# Substitutions in a minibinder against the chaperone FliS

The target is the flagellar secretion chaperone FliS from Xanthomonadales.

Target sequence: MYGSSRQCAEQYRKMSISTSITDANPHKLVAMLFDGVCQRIRQAQASMAQGDQARKGKAIGQACAIVSHLNGSLDHQAGGEIANNLSALYDYVMRRLTEANLHNDESALIESLELLSEISGAWNAIPVQQRELTEAAVA

Starting binder sequence: MTPRERRLRELREKVARGELTPDEARELKRGIIRAIREEPGLVMEVWARNIQRAAAELAQSGDPELERRIRQAR

Co-folded model of the target and the binder:
């Protein structure tokens, strides 16, 4: 039931006037990238089941690209332990996806999907009031 | 060296060698979920601060469905 800010926002007129995109919502971008990875893994599962090696490889490559960019965006200065744990999990997932592609190992896809979807669920459960970055993050 | 710093070094070393096990990956997942629930402000800073740059790079990667989703998320 996450409502669009356009439908609930007191700032409706601001959105319709501005030609510049008001800032991308960082929480929403992370959530969308996680959904993208998960969707690509599911596409790889379906392609593997159909014997479509080309589509499987493309889906896995796209999933790895997203995970790699998520990994590169982590702010290790802000939270070294959390950032290192996420980076380690992202590296693990990329390795398992590569193994799944090389060996047609569906269990590696299932494991990767489980890990990421559970994290995505927790991310999406952050209360809206807690989804804002500090003022320093804008600079 | 604090115990925390030692754990982080050991984790980085395992990752570099490709030695994380499925059980260790699940432990990492649980710790990450705990951090999201207990320290969402810190996790927002770690994950989301630089995400716009990553999204912009991915939008230019030649994946049309992802590009469309990123542009819609703004």

Every structure here is predicted, and every binding outcome is drawn from those predictions rather than from measurement.

1. Q52K, in the binder's third helix, is predicted to improve binding. Glutamine touches target L29 and hydrogen-bonds to the backbone of target A24. Lysine keeps that bond, adds one to the backbone of target T22 and lies against I21 instead of L29. Its long, amine-tipped chain may suit the end of this target helix, and K52 enters the working design.

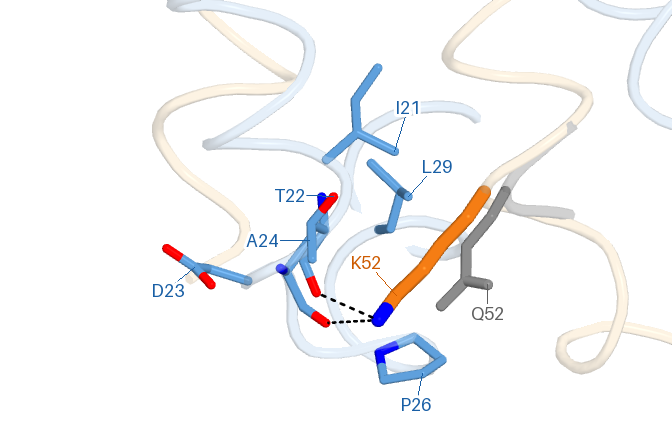
Q52K beside target I21, T22 and A24, with the old side chain gray, the new one orange and target residues blue. Only one of the repeated predictions is pictured each time, with dashes for its possible hydrogen bonds; only those that persist from model to model count as bonds in the text.

2. R49M, in the same helix, is predicted to impair binding. Arginine hydrogen-bonds to the backbone of target T134, whereas methionine only grazes target D75 and L133. Binder E45 also loses its bonds to T134, suggesting that the two polar residues hold the target's tail together. R49 stays.

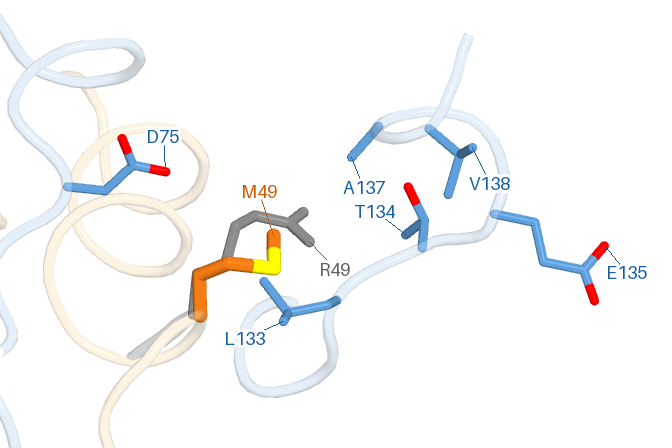
R49M near target D75, L133 and T134.

3. With V46W, predicted binding is essentially unchanged. This third-helix valine rests against target A78, G79, I82 and A83. Tryptophan also reaches target L74 and L86, and a bond to the D75 backbone persists. Neighbouring contacts are both gained and lost, which may cancel any benefit of the larger ring. Valine is retained.

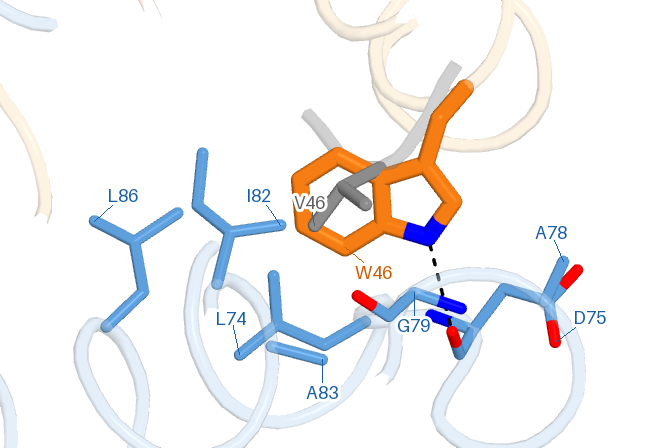
V46W among target L74, D75, I82 and L86.

4. The substitution L58K is predicted to impair binding. Leucine, late in the third helix, nestles against target L33, I66 and H69, while lysine merely brushes H69. A charged side chain probably makes a poor partner for this largely nonpolar patch, and the substitution is dropped.

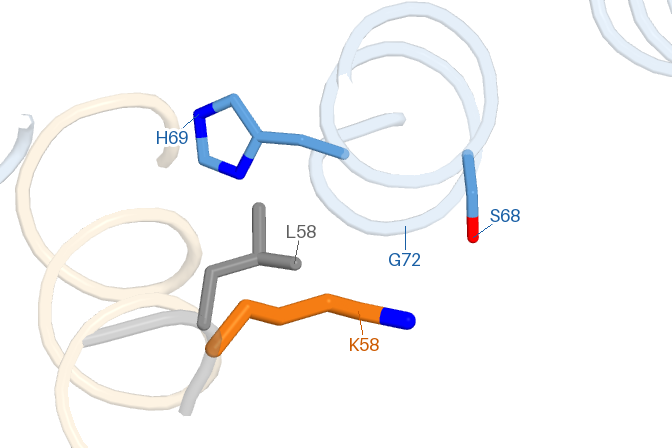
L58K near target S68, H69 and G72, with the old binder overlaid on the new pose.

5. L58Y is also predicted to impair binding. Tyrosine keeps target I66 and H69 and touches A65, but loses L33. Its broad ring and polar tip may fit the patch less well than a branched aliphatic chain. L58 remains.

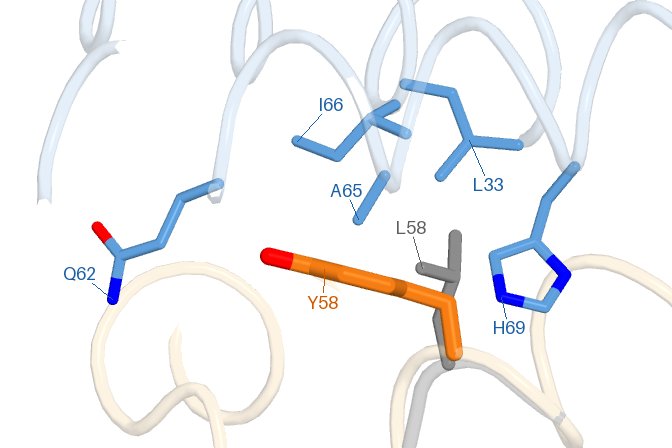
L58Y beside target L33, A65, I66 and H69.

6. Back at binder position 52, K52M is predicted to impair binding. Methionine contacts target A24 and L29 but gives up I21 and both backbone hydrogen bonds. A wholly nonpolar side chain may be ill suited to this helix end, so the working design keeps lysine.

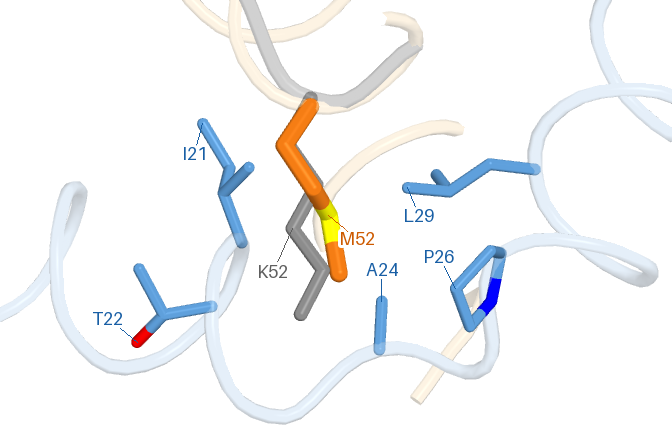
K52M near target I21, T22, A24 and L29.

7. A54D, in the third helix, is predicted to impair binding. Both residues touch target H69, so the local contacts do not explain the result. Binder K52 loses its hold on target I21 and T22, hinting that the larger, charged residue shifts the helix. Alanine stays.

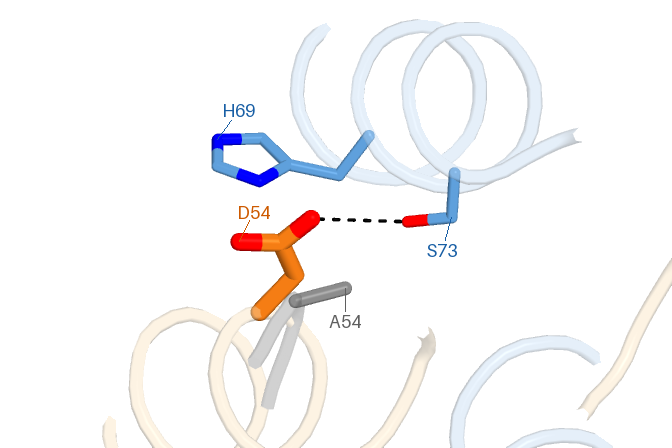
A54D next to target H69 and S73.

8. R69L, in the fourth helix, makes no clear difference to predicted binding. Arginine forms a salt bridge with target D35 and a hydrogen bond with Q39, whereas leucine leans on target M32. Exposed polar interactions compete with water, which may be why these are replaceable. The substitution is not carried forward.

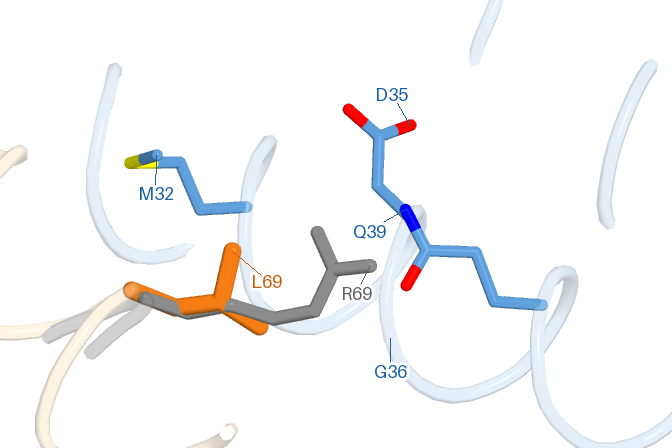
R69L near target M32, D35 and Q39.

9. W47M is predicted to improve binding. Tryptophan projects from the third helix into a pocket of target V30, F34, L86, Y90, I119 and W123, hydrogen-bonding to Y90. Methionine keeps only F34, L86 and W123. The contacts alone do not explain the gain, though a flexible nonpolar chain may settle in with less strain. M47 joins the working design.

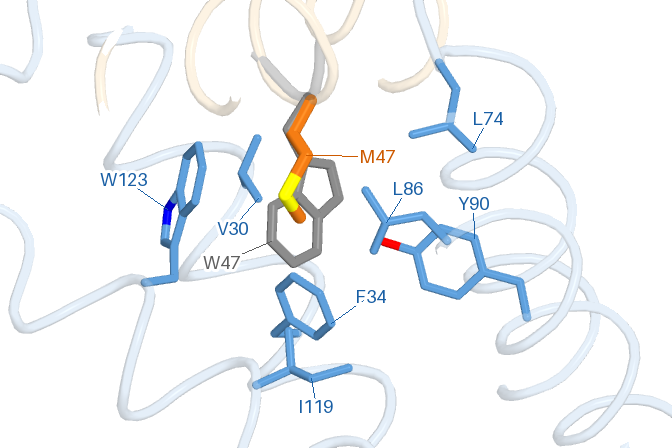
W47M among target F34, L86, Y90 and W123.

10. Predicted binding holds steady with I36V, in the second helix. Valine touches target A122 and I126 just as isoleucine does, so the extra carbon seems to contribute little. I36 is retained.

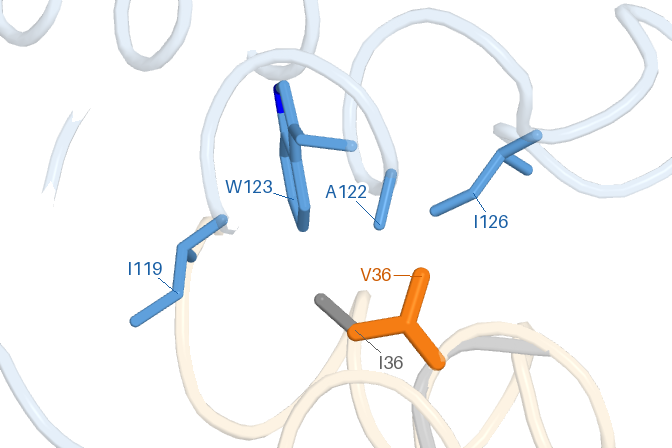
I36V beside target A122 and I126.

11. N50T, in the third helix, is predicted to impair binding. Both side chains hydrogen-bond to the backbone of target S73, but only asparagine also rests against that residue. Several contacts near the binder's C terminus disappear too. Threonine may be too short to lie snugly along this stretch of the target, and it is set aside.

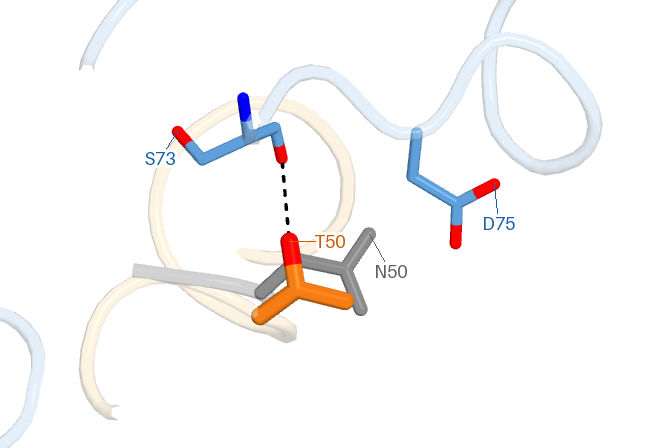
N50T near target S73 and D75.

12. E65L leaves predicted binding about where it was. Glutamate, in the fourth helix, touches target R40, and leucine extends the contact to G36 and Q39. Binder R69 meanwhile loses target G36. This fairly polar surface probably offers little reward for a hydrophobic group, and E65 stays.

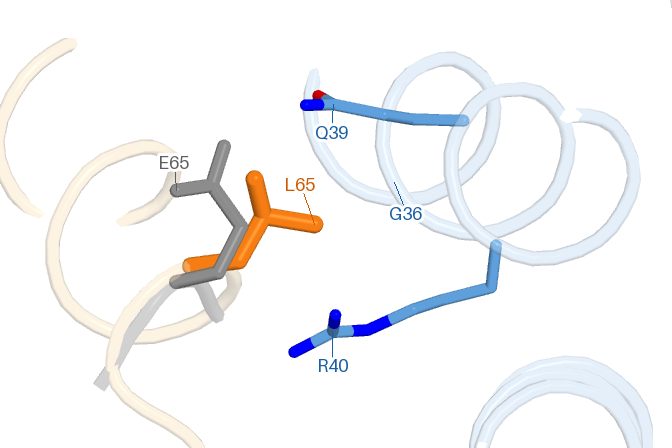
E65L beside target G36, Q39 and R40.

13. The charge reversal K52E is predicted to have little effect on binding. Glutamate loses lysine's backbone bonds and contacts target A24 and L29, as methionine does in round 6. The contacts therefore do not explain why those two fare differently, and neither the bonds nor a positive charge appears essential. K52 is kept.

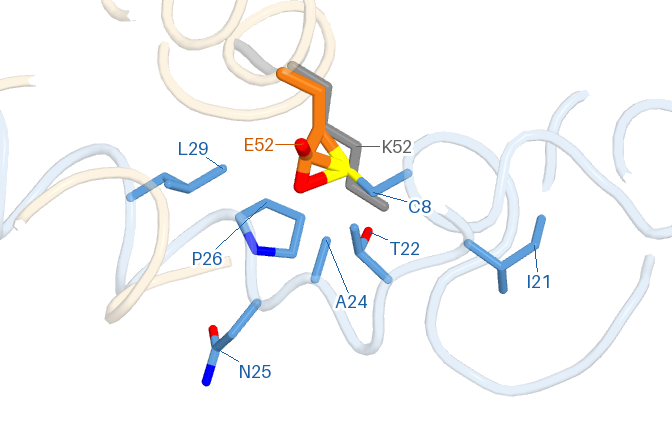
K52E near target I21, T22, A24 and L29.

14. N50R is neutral for predicted binding. Arginine gives up target S73, bonding instead to the backbone of L74 and lying against D75. Unlike threonine, it supplies both a hydrogen bond and packing, which may be what this position needs. The working design retains asparagine.

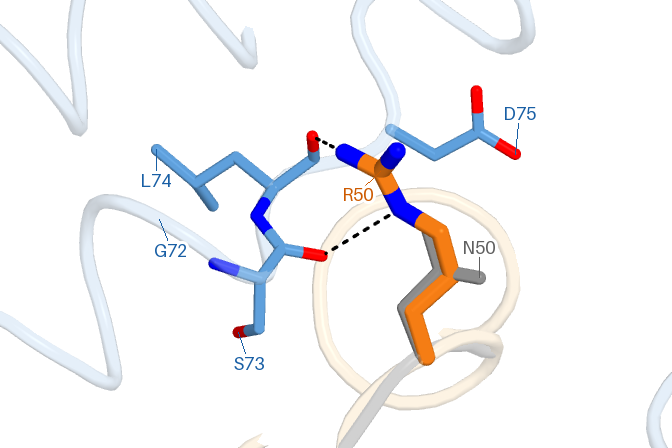
N50R alongside target S73, L74 and D75.

15. With A55I, in the third helix, predicted binding is much the same. Isoleucine keeps alanine's contacts with target I21 and L29 and adds L33. Binder L58 loses that same target leucine, so the extra bulk may simply redistribute the packing. Alanine remains.

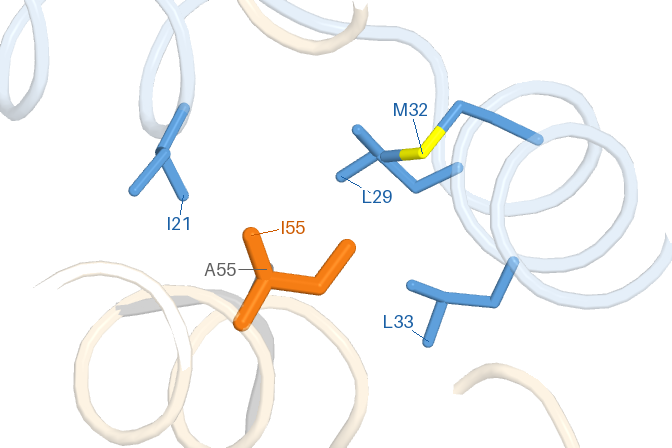
A55I among target I21, L29 and L33.

16. I51K is predicted to impair binding. Isoleucine, midway along the third helix, sits among target P26, L29, V30 and L33. Lysine keeps only V30, reaching toward target L70 and bonding to S73, while binder K52 loses its backbone bonds. The new bond probably cannot repay the cost of placing a charge in this hydrophobic site. I51 stays.

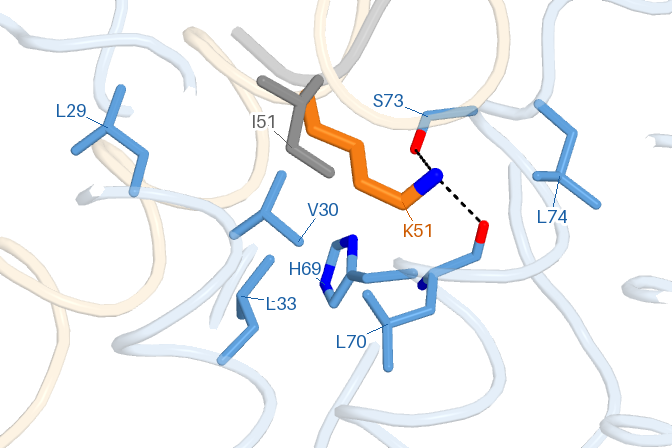
I51K among target V30, L33, L70 and S73.

17. E45D, early in the third helix, does not appreciably alter predicted binding. Aspartate preserves the hydrogen bonds to target T134 and rests on that residue instead of L133. Either acid seems able to hold the target's tail, and glutamate is kept.

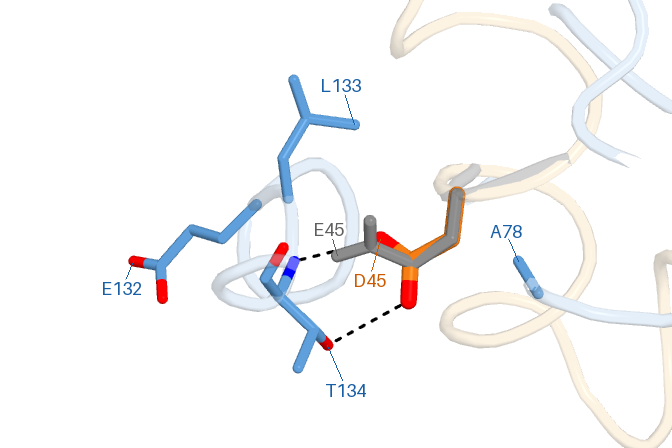
E45D near target L133 and T134.

18. K29N, in the second helix, is predicted to improve binding. Lysine lies along target L115, E118 and I119, forming a salt bridge with E118. Asparagine hydrogen-bonds to E118 and the L115 backbone, keeps I119 and adds target L89. The shorter polar chain may seat the helix more closely. The first helix also changes its contacts, with binder R9 and R12 replacing R4 in salt bridges to target E81. N29 is carried forward.

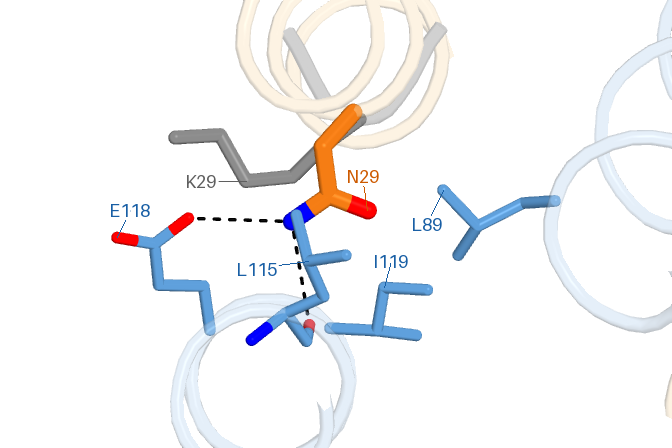
K29N beside target L89, L115, E118 and I119.

The best design of the series combines Q52K, W47M and K29N. It is predicted to bind far better than the starting sequence, and its interface is modelled with confidence.

Final binder sequence: MTPRERRLRELREKVARGELTPDEARELNRGIIRAIREEPGLVMEVMARNIKRAAAELAQSGDPELERRIRQAR

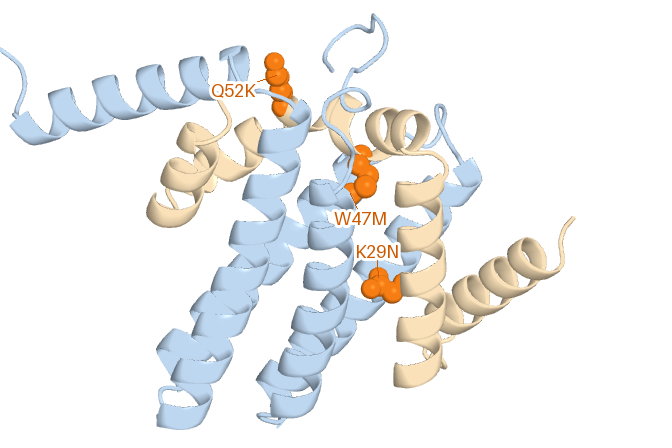
The final complex, with the target pale blue, the binder pale orange and the substituted side chains N29, M47 and K52 as orange spheres.

The predictions favor a binder whose third helix lays nonpolar side chains into the hydrophobic patches of FliS. Binder M47 meets target F34, L86 and W123, binder I51 meets target P26, L29, V30 and L33, and binder L58 meets target L33, I66 and H69. Fit appears to matter more than bulk: methionine is preferred to tryptophan at binder position 47 and leucine to tyrosine at 58, while enlarging 46 or 55 brings no clear gain. Binder L28, I32 and I36 extend the nonpolar face along the second helix, although only I36 is varied here.

Around this core, the predictions favor polar binder residues: asparagine at 29, either acid at 45, arginine at 49, asparagine or arginine at 50, and lysine at 52, where glutamate does about as well. Binder positions 65 and 69 tolerate leucine without benefit. The models argue against lysine at 51 or 58, aspartate in place of the small A54, threonine at 50, and methionine at the polar positions 49 and 52.